# Reshaping a nanobody against a HicB family protein

A phenylalanine on a helix of the HicB family protein from Solidesulfovibrio magneticus offers its ring to all three binding loops of the starting nanobody. Both the structures and the binding outcomes described here are computational estimates, and none has been measured.

Target sequence: MKYKDFIGEFEYDAEAKFFHGRVVNIRDTVTFEGASASELEQALTDSVEDYLEFCRDLGREPDKPFSGKFN

Starting nanobody: QVQLQESGGGLVQAGGSLRLSCAASGTIDSDDPMGWYRQAPGKEREFVAAILSRGIAPYADSVKGRFTISRDNAKNTVYLQMNSLKPEDTAVYYCAVWDSRRRDYRIPAYWGQGTQVTVSS

Predicted complex (target, then binder):
């Protein structure tokens, strides 16, 4: 799943009974969680927007998303 | 009011590791970002890392891949795991907390007193 070129990957956390996601094409840490695909898409959007806002306020450039996965 | 207590600084050889801790006393919202700045002699204080709600953690370019920030909300404590330390990492490290209610993250609302990190070559 994707928002503004940020690629999110997710997996099921059986202990929490919840999906846990991470943006995989940047070096900074951006995570998101949800119980459904709709919740995951909204959570990805919210987390990316919060990340961008924080970077902007600090006067720092956010990581540019790479094509494909970042190692 | 909020008071910040830093610990874990010290002298370490290049390539070594340190873990900084900062415990906050007083009232802190779990949504208040917490983080670290540093200041080397003769330089301006610079951003190192922060951790926001939802596990968002931006890092300064110079520390990406070497430093990891984490948070224990039950203890109101933020940690900075510093690996692969270089002499250029020598600085006073300051704990910082932003007030999430202001929605303006340009300047942290609270600062610690600083802990010295010295990396020898």
């Amino acid at each position: 799943m994707k928002y503004k070129d940020f690629i999110g990957e997710f997996e099921y956390d059986a202990e929490a009974k919840f999906f846990h996601g991470r943006v995989v094409n940047i070096r900074d840490t951006v995570t998101f969680e949800g119980a459904s695909a709709s919740e995951l898409e909204q959570a990805l959007t919210d987390s990316v927007e919060d990340y961008l806002e924080f970077c902007r306020d600090l006067g720092r450039e956010p990581d540019k998303p790479f094509s494909g996965k970042f190692n | 009011q909020v008071q910040l207590q830093e610990s874990g600084g010290g002298l370490v050889q290049a390539g070594g590791s340190l873990r900084l801790s900062c415990a906050a006393s007083g009232t802190i919202d779990s949504d208040d970002p917490m983080g670290w700045y540093r200041q080397a002699p003769g330089k301006e204080r610079e951003f190192v890392a922060a951790i926001l709600s939802r596990g968002i953690a931006p890092y300064a370019d110079s520390v990406k891949g070497r430093f990891t920030i984490s948070r224990d909300n039950a203890k109101n404590t933020v940690y900075l795991q510093m690996n692969s330390l270089k002499p250029e990492d020598t600085a006073v490290y300051y704990c910082a907390v932003w007030d999430s209610r202001r929605r303006d993250y340009r300047i942290p609302a609270y600062w610690g007193q600083g802990t010295q990190v010295t990396v020898s070559s």

Numbering runs sequentially along each chain, without an antibody scheme. That phenylalanine is target F54. Beside it, the binder's CDR2 follows a target strand containing T29 and T31, while CDR3 reaches target D57 and L58. Each design is built on and compared with the baseline, the best design so far.

## Design 1: I56V

As I read the prediction, I56V makes little difference to binding. Valine is one carbon smaller than isoleucine, but this CDR2 residue still rests against target V30, S47 and Y51, so the extra carbon seems dispensable. The starting nanobody remains the baseline.

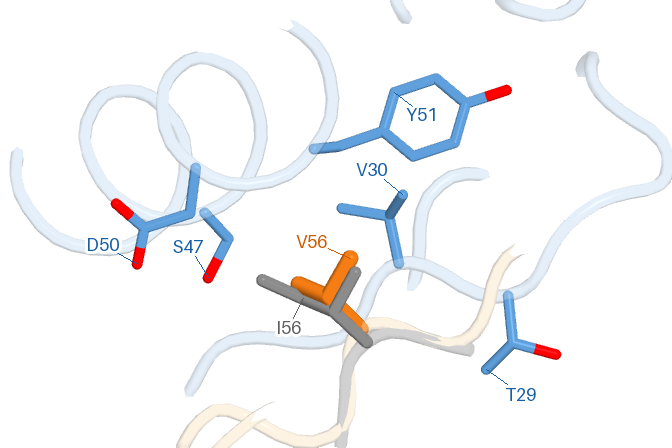
I56V, with the old side chain in gray, the new one in orange, and target residues including V30, S47 and Y51 in blue. These views use one predicted model apiece and draw its polar contacts as dashes; a bond that most other predictions lack is treated as absent in the text.

## Design 2: G55Q and I56V

With G55Q and I56V, predicted binding improves on the baseline. In CDR2, G55 only grazes the target strand, whereas Q55 lies against target T31 and forms a backbone-to-backbone hydrogen bond with it. Binder V56 now meets target D50 and Y51, while binder R54 loses its bonds to target T31 and D50. Since I56V alone is neutral, glutamine probably supplies the gain. Both changes carry forward.

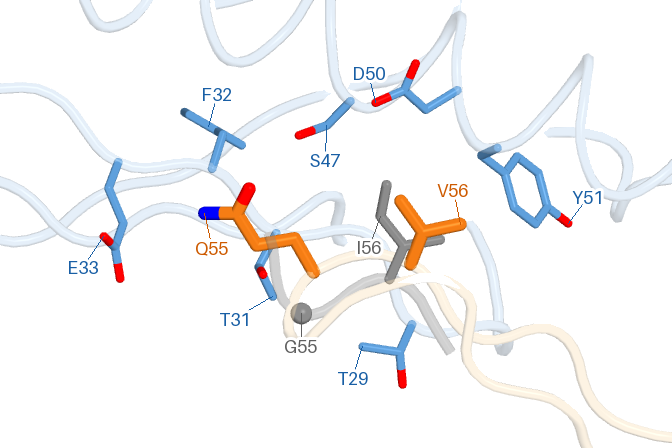
G55Q and I56V beside target T31, D50 and Y51.

## Design 3: V56T and R106L

V56T and R106L are expected to lower affinity sharply. Threonine replaces one valine methyl with a hydroxyl, keeping contact with target Y51 but losing D50. In CDR3, L106 gains a backbone hydrogen bond to target D57, which arginine only brushes. Polarity at position 56 may be the cost, though neither change is tested alone. Both are dropped.

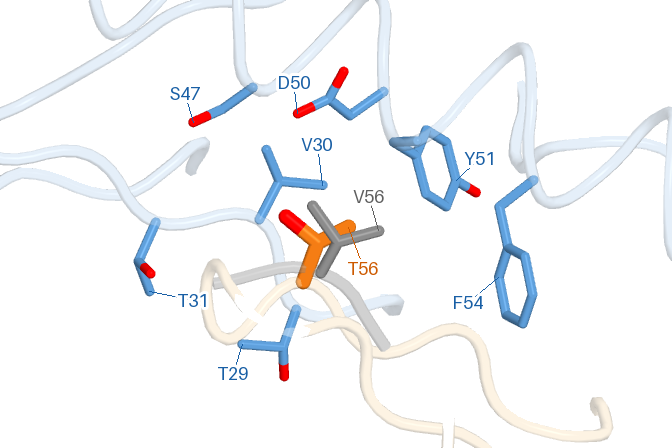
V56T near target V30, D50 and Y51.

## Design 4: V56F and P58A

I read V56F with P58A as a predicted loss for binding. The larger F56 adds contacts with target V30 and F54, but shrinking binder P58 to alanine removes that CDR2 residue's packing against target F54. Either crowding at 56 or a gap at 58 could be responsible. The baseline stands.

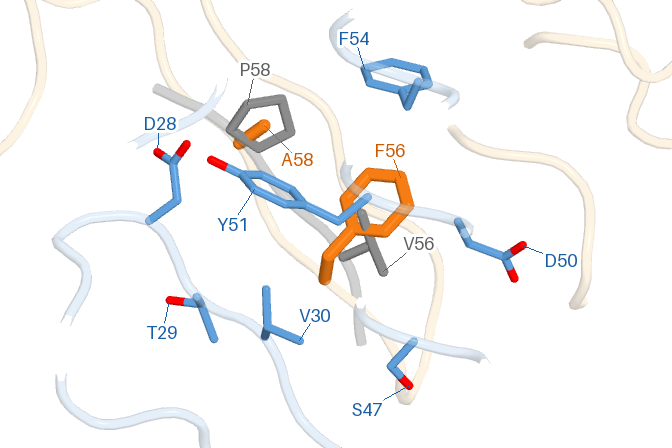
V56F and P58A with target V30, D50, Y51 and F54.

## Design 5: R54K

For R54K, modelled binding stays about level with the baseline. This CDR2 arginine only skims target T31 and E33, and lysine only skims T31. Keeping the charge at such a loosely engaged position apparently disturbs little. Arginine stays.

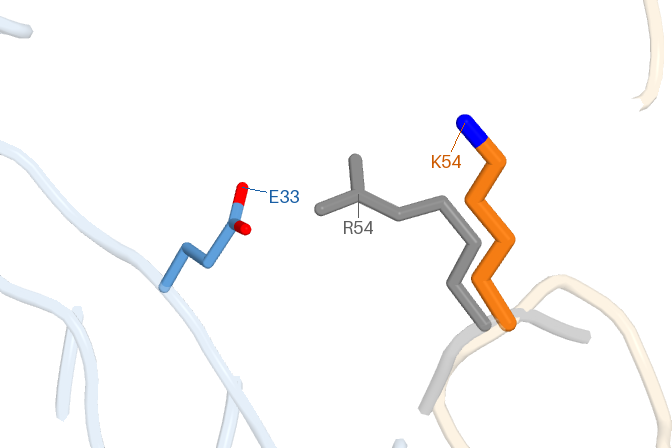
R54K near target E33.

## Design 6: R54K and A57N

Together, R54K and A57N are expected to weaken binding greatly. Binder K54 remains peripheral. N57 keeps alanine's backbone hydrogen bond with target T29 and adds packing there, but binder P33, W98 and Y105 each lose a contact with the target helix. Because R54K alone is neutral, asparagine is the likely cause, perhaps by shifting how the nanobody sits. Neither change is kept.

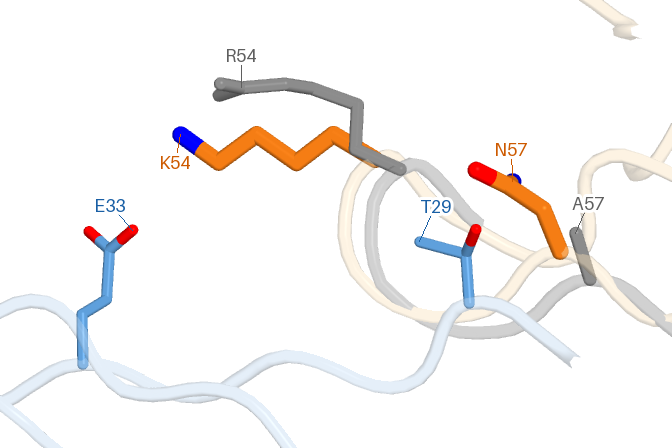
R54K and A57N with target T29 and E33.

## Design 7: Q55G and P58L

To my eye, Q55G with P58L is a large predicted loss. Glycine gives up the packing and backbone hydrogen bond at target T31. The new leucine reaches target Y51 as well as F54, while CDR3 loses contacts with target D57 and L58. Loosening the hold on the strand plausibly contributes, but leucine's share is unresolved. The baseline is unchanged.

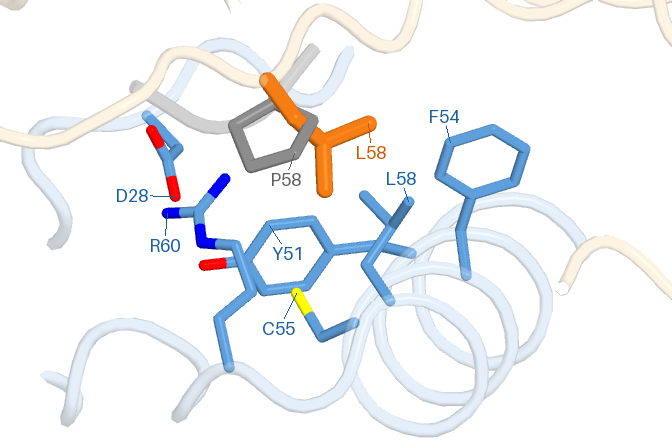
P58L among target Y51, F54, C55 and L58.

## Design 8: R106V

Relative to the baseline, predicted binding holds steady with R106V. Arginine hovers at the edge of target D57, L58 and G59, and valine gains a backbone hydrogen bond to D57. Such a bond uses no side-chain atoms and brings no evident benefit here, so R106 remains.

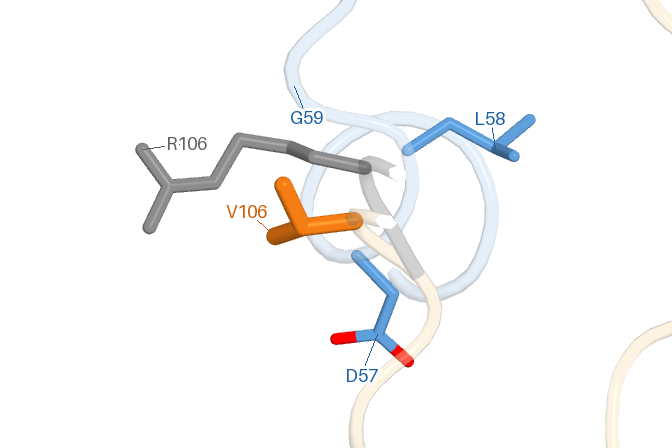
R106V beside target D57, L58 and G59.

## Design 9: L52S

L52S in CDR2 is expected to leave affinity roughly intact. Serine still touches target F54. Binder Q55 loses its contacts with target T31, while binder R54 gains a salt bridge to target D50 and binder Y59 a hydrogen bond to target T29. These shifts may offset one another. Leucine is retained.

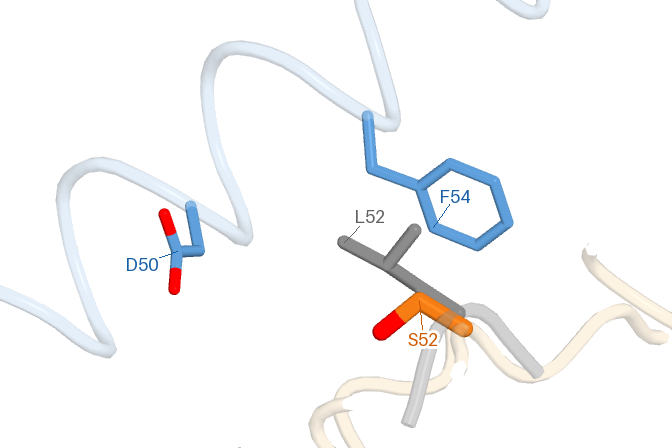
L52S next to target D50 and F54.

## Design 10: Y59R

I take Y59R to be a major loss for predicted binding. At the end of CDR2, arginine preserves the backbone hydrogen bonds to target D28 and R60 and adds a bond to the backbone of target R27. However, tyrosine's packing against target D28 disappears. Losing the ring, or bringing positive charge near two target arginines, may outweigh the new bond. Y59 stays.

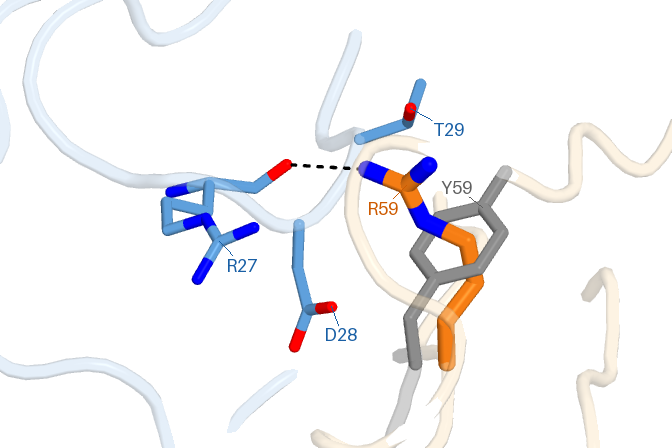
Y59R with target R27, D28 and T29.

## Design 11: W98Y

With W98Y, computed binding improves. Both aromatic side chains lean on target L58 from CDR3, and binder A50 now touches that leucine too. The smaller ring may let the surfaces settle closer, although the contacts explain little beyond that. This design becomes the baseline.

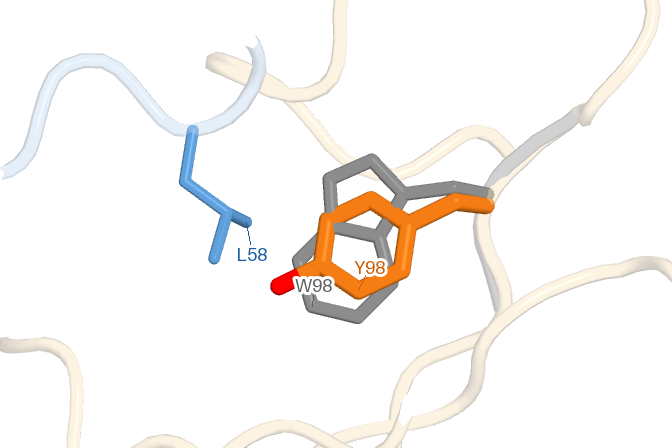
W98Y beside target L58.

## Design 12: L52N and R106P

L52N and R106P are expected to reduce affinity. Asparagine stays against target F54 and trades packing on target D50 for a hydrogen bond. Proline, which has no backbone NH, loses the bond that binder R106 makes with target D57 in the current baseline. Binder Q55 also lets go of target T31. The two changes cannot be judged separately, and both are discarded.

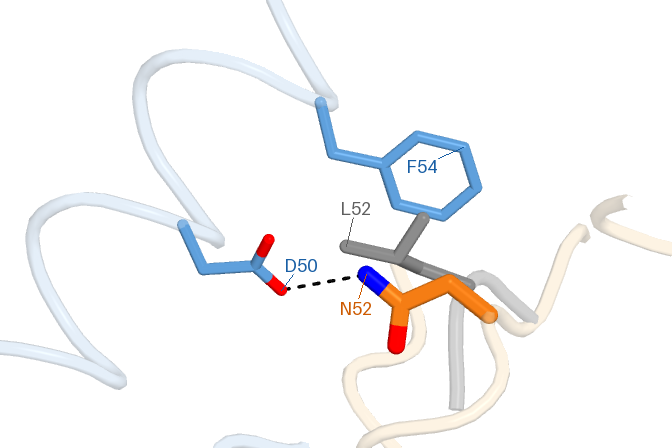
L52N near target D50 and F54.

## Design 13: P58Y

The way I see it, P58Y is a predicted gain for binding. Proline touches target F54 and C55. Tyrosine keeps both, extends to target D28, Y51, L58, R60 and E61, and hydrogen-bonds to the E61 backbone. Its ring appears to fill a pocket between the helix and the neighboring loops that proline leaves largely empty. Y58 joins the baseline.

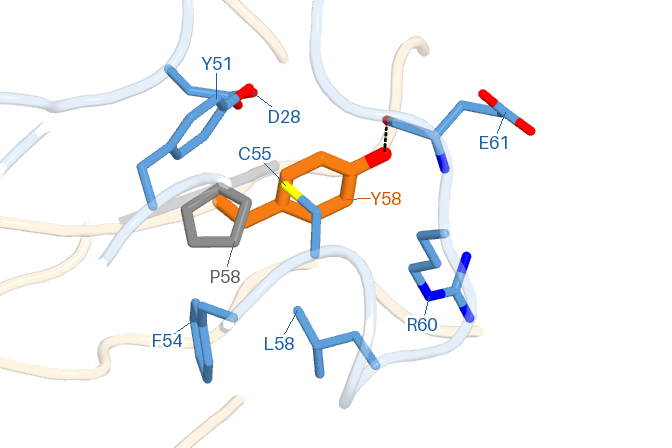
P58Y among target D28, Y51, F54, C55, L58, R60 and E61.

## Design 14: Q55G

With Q55G, modelled binding deteriorates. Glycine again loses the packing and backbone hydrogen bond at target T31, and binder R54 switches its salt bridge from target E33 to D50. This isolated reversal supports the value of glutamine, which may steady a loop that glycine leaves flexible. Q55 is kept.

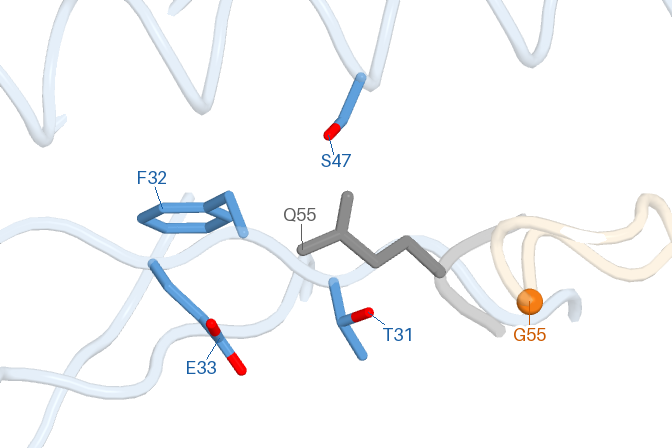
Q55G near target T31, F32 and E33.

## Design 15: Y58F

Y58F in the binder is expected to preserve affinity, more or less. Removing the hydroxyl costs the contacts with target Y51 and E61, including the hydrogen bond, but the ring still meets target D28, F54, C55, L58 and R60. The ring therefore seems to provide most of the benefit. The baseline keeps tyrosine.

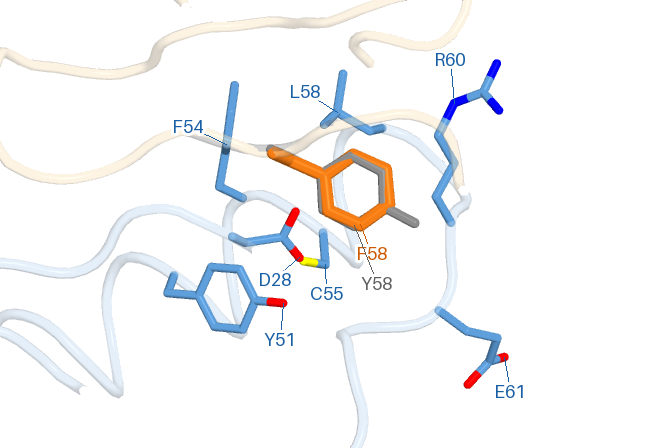
Y58F with target Y51, F54, C55, R60 and E61.

## Design 16: D104E

I see D104E as a non-event for predicted binding. Aspartate and glutamate alike scarcely reach target D57 from CDR3, so the longer side chain keeps the same charge and finds no new partner. The change is not adopted.

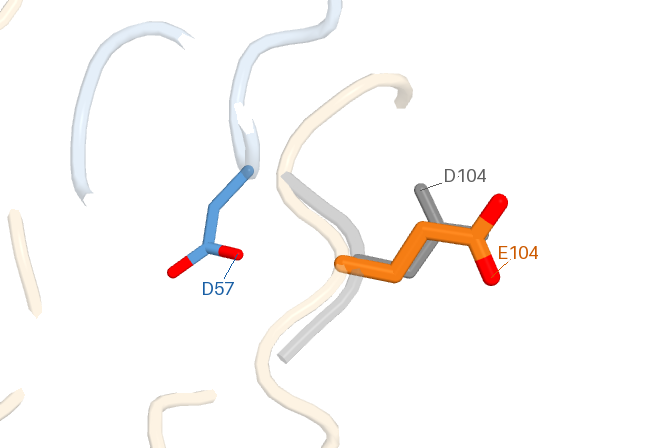
D104E near target D57.

## Design 17: V56L and A57S

With V56L and A57S, predicted binding falls below the baseline. Leucine adds contact with target V30, and serine keeps the backbone bond to target T29. Nearby, however, binder L52, R54 and Y58 lose contacts with target D50, E33 and Y51, respectively. Extra bulk at either position may displace CDR2. Neither change carries forward.

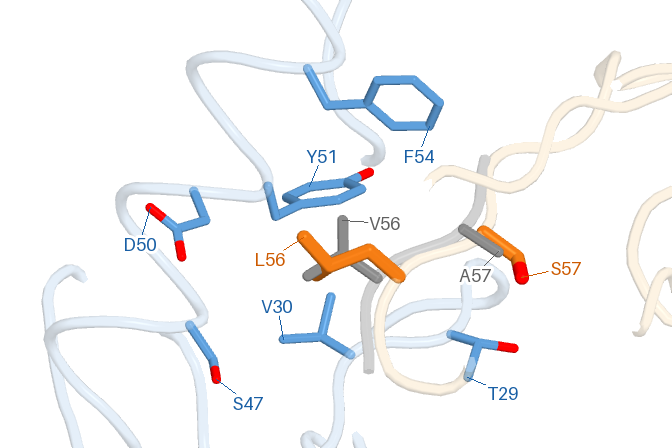
V56L and A57S beside target T29, V30, D50 and Y51.

## The resulting nanobody

The best design overall is design 13, which carries G55Q, I56V, P58Y and W98Y. It is predicted to bind far better than the starting nanobody, and its interface is modelled with confidence.

Final sequence: QVQLQESGGGLVQAGGSLRLSCAASGTIDSDDPMGWYRQAPGKEREFVAAILSRQVAYYADSVKGRFTISRDNAKNTVYLQMNSLKPEDTAVYYCAVYDSRRRDYRIPAYWGQGTQVTVSS

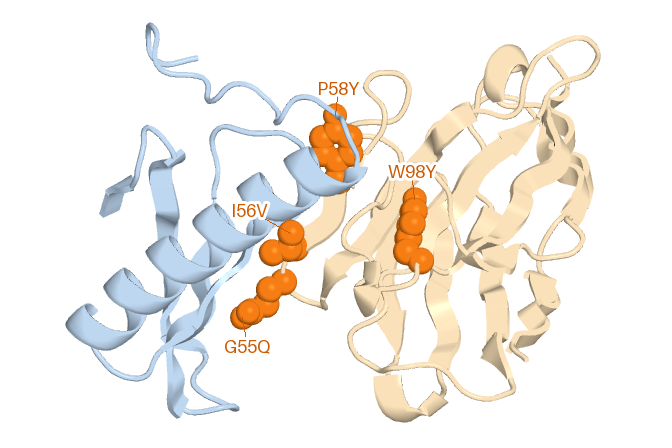
The whole final complex, with the target in pale blue, the binder in pale orange, and side chains that differ from the start as orange spheres.

## What this target wants

The predictions favor a binder that pairs its CDR2 backbone with target T29 and T31 while covering the hydrophobic helix face at target Y51, F54 and L58. Binder P33, A50, L52 and Y105 surround target F54, and framework K64 forms a salt bridge with target D28.

Within the binder, the favored choices are an aromatic ring at 58, either tyrosine or phenylalanine, glutamine over glycine at 55, and tyrosine over tryptophan at 98. Position 56 accepts valine or isoleucine, both hydrophobic and branched near the backbone, while alanine at 57 and tyrosine at 59 are best left in place. Positions 52, 54, 104 and 106 tolerate the single changes tried, without predicted gain.

The predictions argue against arginine at 59 and probably asparagine at 57. Threonine, leucine or phenylalanine at 56 and serine at 57 also warrant caution, though each appears only alongside another change. Several designs add a local contact while predicted binding falls, so judge each new side chain by what happens across the whole interface.